Researcher: The target is a cyclic nucleotide-binding domain-containing protein from Actinomycetota.

Target sequence: MTIDDLRALPLFADVSDAGLERLAECVAELERDPGQVIALPGDPGSGMFVIREGTVSVELRGDAPIELEDGNFFGELALLTPQATRIGRVRAATKVRLLSIPREDALALVESEPSVALKMLKEIARRFAGVPLDT

Starting nanobody sequence: EVQLVESGGGLVQPGRSLTLSCAASGFTFSKYVMGWYRQAPGKQRELVAAIGRRLTYYADSVKGRFTISRDNAKNSIYLQMNSLRPEDTALYYCARLLLYGEYLTPDYWGQGTQVTVSS

Predicted starting complex, target first:
Amino acid sequence: MTIDDLRALPLFADVSDAGLERLAECVAELERDPGQVIALPGDPGSGMFVIREGTVSVELRGDAPIELEDGNFFGELALLTPQATRIGRVRAATKVRLLSIPREDALALVESEPSVALKMLKEIARRFAGVPLDT
Amino acid sequence: EVQLVESGGGLVQPGRSLTLSCAASGFTFSKYVMGWYRQAPGKQRELVAAIGRRLTYYADSVKGRFTISRDNAKNSIYLQMNSLRPEDTALYYCARLLLYGEYLTPDYWGQGTQVTVSS
């Protein structure tokens, strides 16, 4: 995967050249066909995923799944909050191409690239805005 | 203040059963996901089971053996642990949980109750 391909992703669009070089060395590319499982409930937080192409669905018990589209990411909470536990299944809703970033490299990226940290923070805040919080 | 108080731990032989209880206070109990975590010596604390209004979760290592339940009138959750194994030995914690996307994350803990399974 090229540096230009990584820079085209919204999450990495403002990453430094050095940051993109390090990222290119650690990411793995994955493909999944529609219906294939990407992550299972209880999986340990080994890293995060960025959706390069396609749509994934987050299946919690019951009803309509939550969909995440190309350019978005998942798995980030286990990165930032080690006691978080995945209880939903993540499945390909379409054919998907994913980037997998190992835990240590994802943490290093967040620490060294403020643009990534800020973009992740904004998305995390958006996801929490729909959930009642007890103070 | 939020308080979570566990009870029911003990020493049991493999294959036996044990029921843990957690009494909660200081919040509107029926509106929260509640769960049980465990921490074995030298291991990280892991979610064992969780129960919400419509949500039930079990770790793979305990599916079919453990059952979580709740009683909103008593502000309590329970963990029925059957067919106990030595690897179930751990300090068991009650927790209040927040839901975020496909994740549960704890925001309050009890003090823990020890379960020891040995022959």
């Amino acid at each position: 995967m090229t540096i230009d391909d990584l820079r085209a992703l919204p999450l990495f669009a403002d990453v430094s050249d050095a940051g993109l070089e390090r990222l290119a060395e650690c990411v793995a590319e994955l493909e999944r066909d529609p219906g294939q499982v990407i992550a299972l409930p209880g999986d340990p937080g080994s890293g995060m995923f960025v959706i390069r192409e396609g749509t994934v669905s987050v299946e919690l018990r019951g009803d309509a799944p939550i969909e995440l589209e190309d350019g978005n990411f998942f798995g980030e909470l286990a990165l930032l909050t080690p006691q978080a536990t995945r209880i939903g299944r993540v499945r390909a809703a379409t054919k998907v191409r994913l980037l997998s970033i190992p835990r240590e490299d994802a943490l290093a990226l967040v620490e060294s690239e403020p643009s990534v940290a800020l973009k992740m923070l904004k998305e995390i805040a958006r996801r929490f805005a729909g959930v009642p919080l007890d103070t | 203040e939020v308080q979570l108080v566990e009870s029911g731990g003990g020493l049991v032989q493999p294959g036996r059963s044990l029921t843990l209880s957690c009494a909660a206070s200081g919040f509107t109990f029926s509106k929260y996901v509640m769960g049980w975590y465990r921490q074995a010596p030298g291991k990280q604390r892991e979610l064992v089971a969780a129960i919400g209004r419509r949500l039930t979760y079990y770790a793979d290592s305990v599916k079919g053996r453990f059952t979580i339940s709740r009683d909103n009138a008593k502000n309590s959750i329970y963990l029925q642990m059957n067919s106990l194994r030595p690897e179930d030995t751990a300090l068991y914690y009650c927790a209040r949980l927040l839901l975020y996307g496909e994740y549960l994350t704890p925001d309050y803990w009890g003090q823990g109750t020890q379960v020891t399974v040995s022959s």

Modeller: All structures and effects on binding here are computed predictions, not measurements.

Researcher: What does G101L do in the binder's CDR3?

Modeller: It is expected to help, and this mutant becomes the running best. Glycine only grazes target Leu60, whereas leucine rests against target Ile66 and Arg127. A hydrophobic side chain probably fills space that glycine leaves empty.

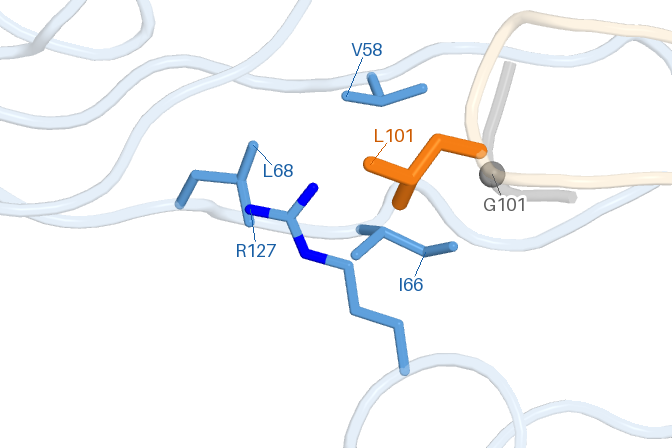
G101L with target Val58, Ile66, Leu68 and Arg127, showing the old residue in gray, the new in orange and the target in blue. These views use one predicted model apiece and draw its polar contacts as dashes; the discussion ignores those that don't recur across predictions.

Researcher: And Y57R, in CDR2?

Modeller: That scores below the running best. Both side chains touch target Ile87, so the contacts don't explain the drop. An aromatic ring may suit that hydrophobic neighbour better than a charged chain.

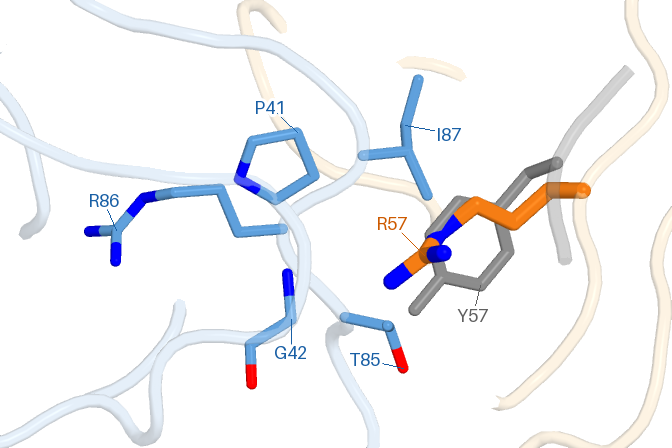
Y57R with target Pro41, Gly42, Thr85, Arg86 and Ile87.

Researcher: What about Y100R, in CDR3?

Modeller: It is predicted to be deleterious. Tyrosine hydrogen-bonds to target Glu76 and Arg127 and nestles among Leu77, Ile124 and Phe128. Arginine keeps only the Phe128 contact, and small gains elsewhere in the loop don't compensate. This pocket seems to want a ring with a polar tip.

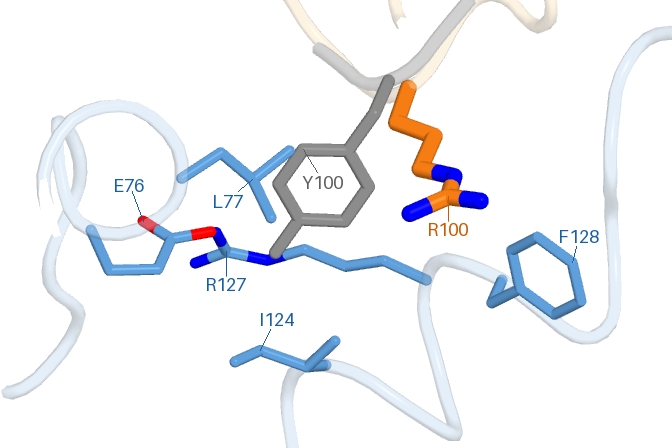
Y100R with target Glu76, Leu77, Ile124, Arg127 and Phe128.

Researcher: Suppose R53E in CDR2 comes with E102M in CDR3?

Modeller: The pair is predicted to be neutral and isn't carried forward. Binder position 53 loses its salt bridge to target Asp134 and backbone hydrogen bond to Thr135. Methionine at 102 gives up a salt bridge to target Arg86, but keeps the backbone bonds to Ile87 and Gly88 and reaches Val58 and Phe74. Added hydrophobic contact may offset the lost charge pairs.

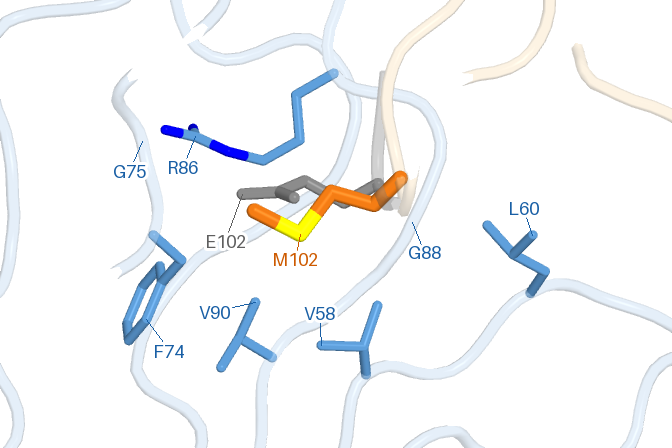
E102M with target Val58, Phe74, Arg86, Gly88 and Val90.

Researcher: How does L101E fare in CDR3?

Modeller: It is expected to hurt, so leucine stays. Glutamate forms a salt bridge with target Arg127, but loses Ile66 and sits near the target's negative Glu76. Repulsion and lost packing probably outweigh the new bridge.

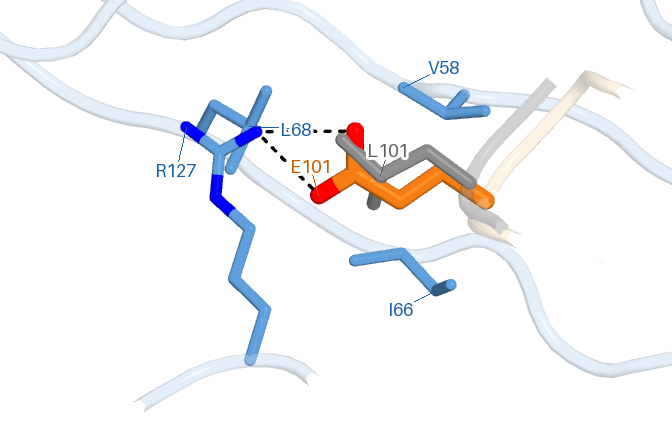
L101E with target Val58, Ile66, Leu68 and Arg127.

Researcher: What about T56I in CDR2 with L104V in CDR3?

Modeller: This mutant is expected to be a much stronger binder and becomes the running best. Threonine hardly reaches target Arg61, while isoleucine lies against it and forms a hydrogen bond between their backbones. Binder Leu55 also gains contact with target Leu60. Valine at 104 preserves leucine's backbone bond to target Thr85 and contact with Ile87. The visible gains are in CDR2, where isoleucine may favor an extended backbone, but neither replacement is tested alone.

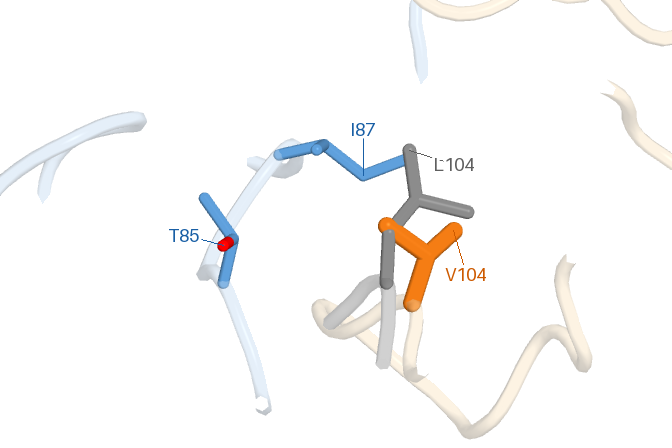
L104V with target Thr85 and Ile87.

Researcher: And Y32V in CDR1 with Y58R in CDR2?

Modeller: They score about level with the running best, which stays unchanged. Both tyrosines are peripheral, which may explain the tolerance. Position 32 loses a faint contact with target Leu133. Arginine at 58 puts positive charge near target Arg61, which tyrosine only brushes, and binder Ile56 stops packing there, at little apparent cost.

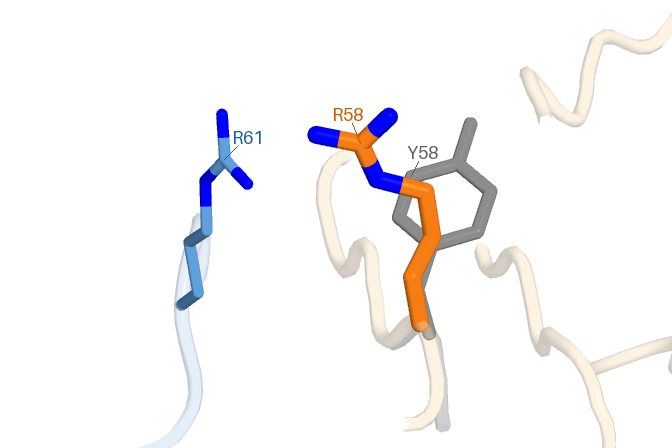
Y58R with target Arg61.

Researcher: What happens when R53E is paired with T105L in CDR3?

Modeller: That mutant comes out ahead in the prediction, and both replacements join the running best. Threonine touches target Ala84, while the longer leucine also reaches Thr81 and Gln83. Position 53 goes from skimming target Asp134 and Thr135 to having no stable contact, and binder Thr28 and Tyr32 gain hydrogen bonds to Asp134. Either leucine's reach or a resettling of the target's tail could contribute.

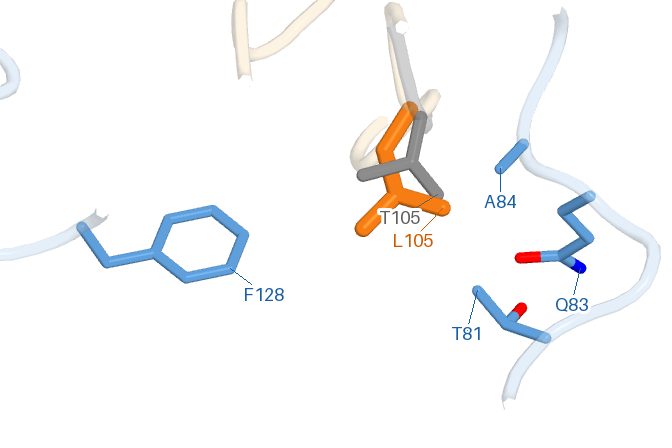
T105L with target Thr81, Gln83, Ala84 and Phe128.

Researcher: How about Y57M in CDR2 with P106R in CDR3?

Modeller: The pair scores far below the running best. Methionine keeps target Ile87 but loses tyrosine's contact with Pro41, and arginine scarcely meets target Gln83, where proline sits snugly. Binder Leu55, Ile56 and Glu102 lose contacts too. Removing a flat ring and a rigid proline may loosen both loops.

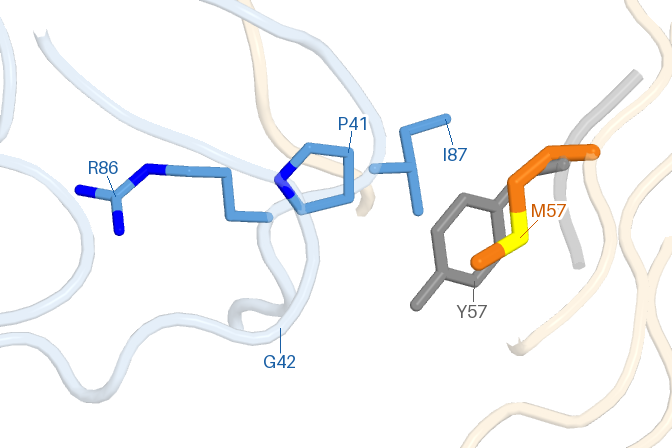
Y57M with target Pro41, Gly42, Arg86 and Ile87.

Researcher: And P106H by itself?

Modeller: It is expected to be a weaker binder. Histidine still touches target Gln83, but binder Leu105 loses target Thr81 and binder Tyr57 loses target Pro41. Proline's value may lie in restraining the backbone so that other residues stay in place.

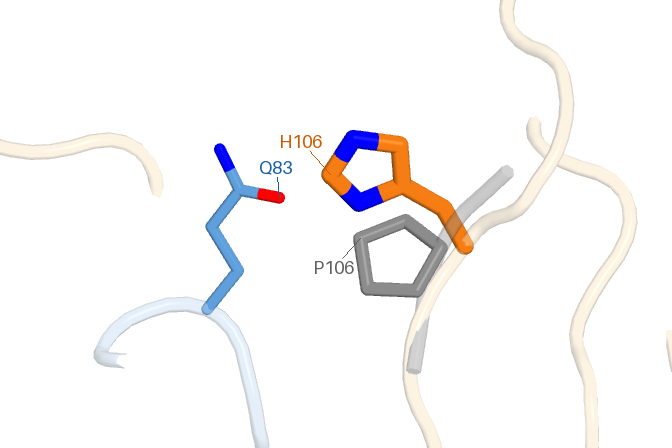
P106H with target Gln83.

Researcher: What of L55W in CDR2 with Y103Q in CDR3?

Modeller: Together they are predicted to be strongly deleterious. Binder Tyr103 hydrogen-bonds to target Arg86 and the Gly75 backbone, and lies against Leu77, Ala78, Ala84 and Thr85. Glutamine retains only packing against Thr85 and Arg86. Tryptophan at 55 keeps target Ile87 but loses Leu60 and Asp63, and binder Ile56 lets go of target Arg61. An underfilled pocket and a crowded CDR2 could both contribute.

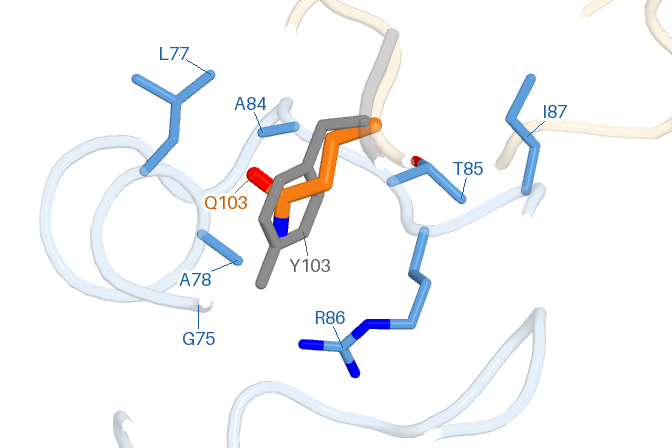
Y103Q with target Gly75, Leu77, Ala78, Ala84, Thr85 and Arg86.

Researcher: What does L55M do alone?

Modeller: It is predicted to be neutral, and leucine stays. Methionine holds target Asp63 and Ile87 but not Leu60, and the CDR1 hydrogen bonds to target Asp134 disappear. A flexible hydrophobic chain of similar size seems acceptable, and those bonds appear dispensable.

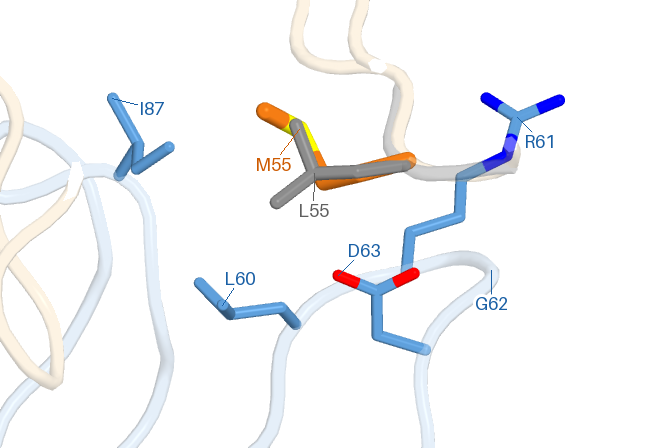
L55M with target Leu60, Arg61, Gly62, Asp63 and Ile87.

Researcher: And L55F together with L105G?

Modeller: That mutant comes out far behind in the prediction. Phenylalanine keeps target Leu60 and Ile87, trading Asp63 for Arg61. Glycine abandons target Thr81 and Gln83 and hardly meets Ala84, and the CDR1 bonds to target Asp134 vanish again. Lost packing and added flexibility in CDR3 are plausible causes, though phenylalanine may share the blame.

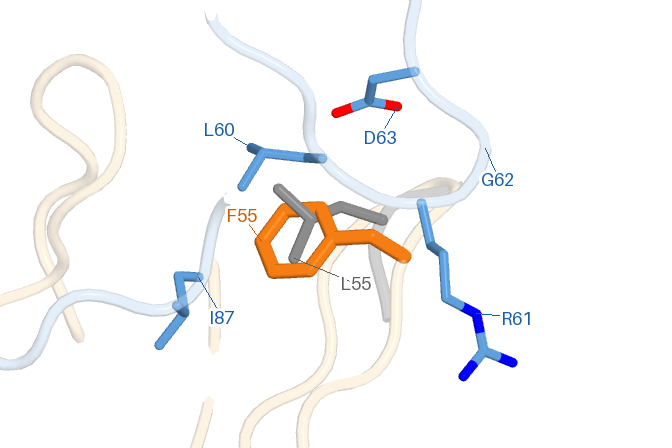
L55F with target Leu60, Arg61, Gly62, Asp63 and Ile87.

Researcher: How do L99S and Y103V fare, both in CDR3?

Modeller: They are expected to hurt. Serine only brushes target Leu60, which leucine leans on. Valine keeps target Leu77, Ala84, Thr85 and Arg86, but loses Gly75, Ala78 and tyrosine's hydrogen bonds. CDR2 also sheds contacts. Both side chains may be too short, though their effects can't be separated.

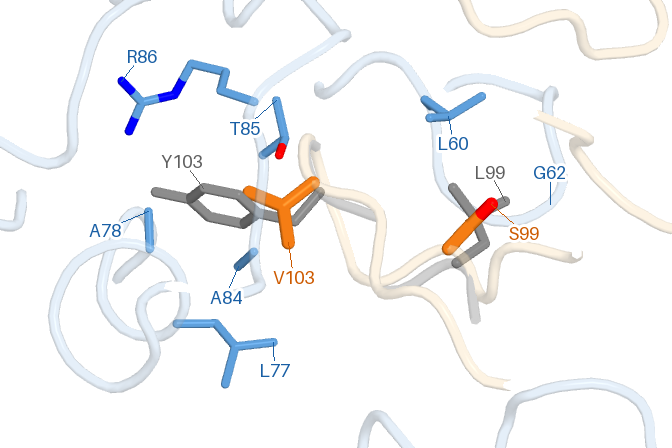
Y103V and L99S with target Leu60, Leu77, Ala78, Ala84, Thr85 and Arg86.

Researcher: What about R54E, in CDR2?

Modeller: It scores below the running best. Either residue touches target Gly62. The CDR1 bonds to target Asp134 go, but they also go with the neutral L55M, so the contacts give no clear explanation. Glutamate may be repelled by target Asp63, the salt-bridge partner of binder Arg54 in the starting design.

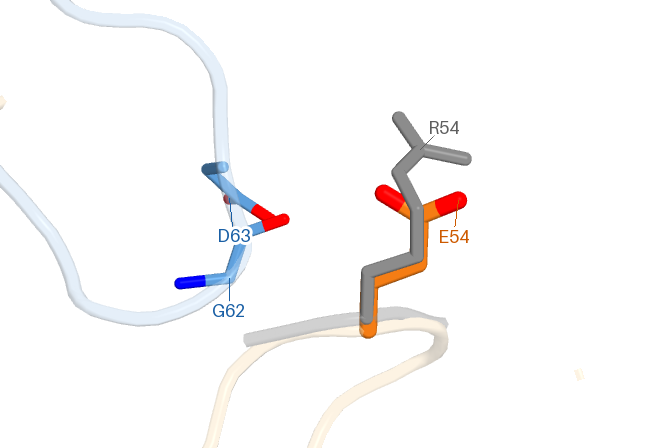
R54E with target Gly62 and Asp63.

Researcher: Which design is best overall?

Modeller: The one carrying R53E, T56I, G101L, L104V and T105L. It is expected to be a much stronger binder than the starting nanobody, and its interface is confidently predicted.

Its sequence: EVQLVESGGGLVQPGRSLTLSCAASGFTFSKYVMGWYRQAPGKQRELVAAIGERLIYYADSVKGRFTISRDNAKNSIYLQMNSLRPEDTALYYCARLLLYLEYVLPDYWGQGTQVTVSS

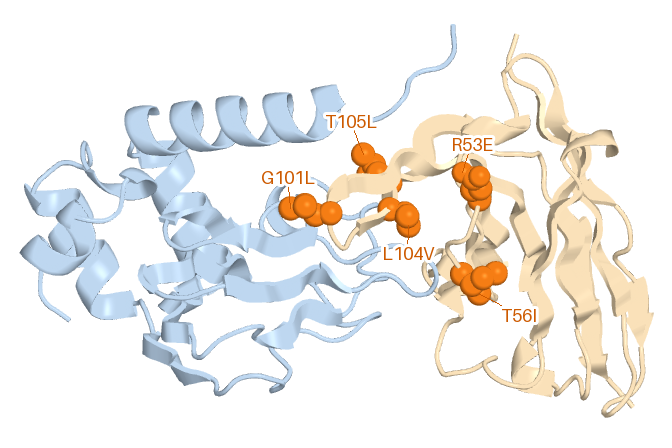
The final complex, with the target pale blue, the binder pale orange and side chains that differ from the start as orange spheres.

Researcher: So what does this target want from a binder?

Modeller: The predictions favor an interface carried by CDR3. Binder Tyr100 and Tyr103 combine ring packing with hydrogen bonds, the first around target Glu76 and Arg127, the second around Gly75 and Arg86. Leucine suits binder positions 101 and 105, and proline suits 106. Positions 102 and 104 bond to the target's Thr85 to Gly88 stretch through their backbones, and seem to allow some side-chain variation.

In CDR2, the predictions favor arginine at 54, leucine or methionine at 55, tyrosine at 57, and isoleucine at 56, seen only alongside valine at 104. They disfavor arginine at 57 or 100, glutamate at 54 or 101, and histidine at 106. Judging only from paired replacements, they also argue against bulky aromatics at 55 and smaller side chains at 99, 103 or 105.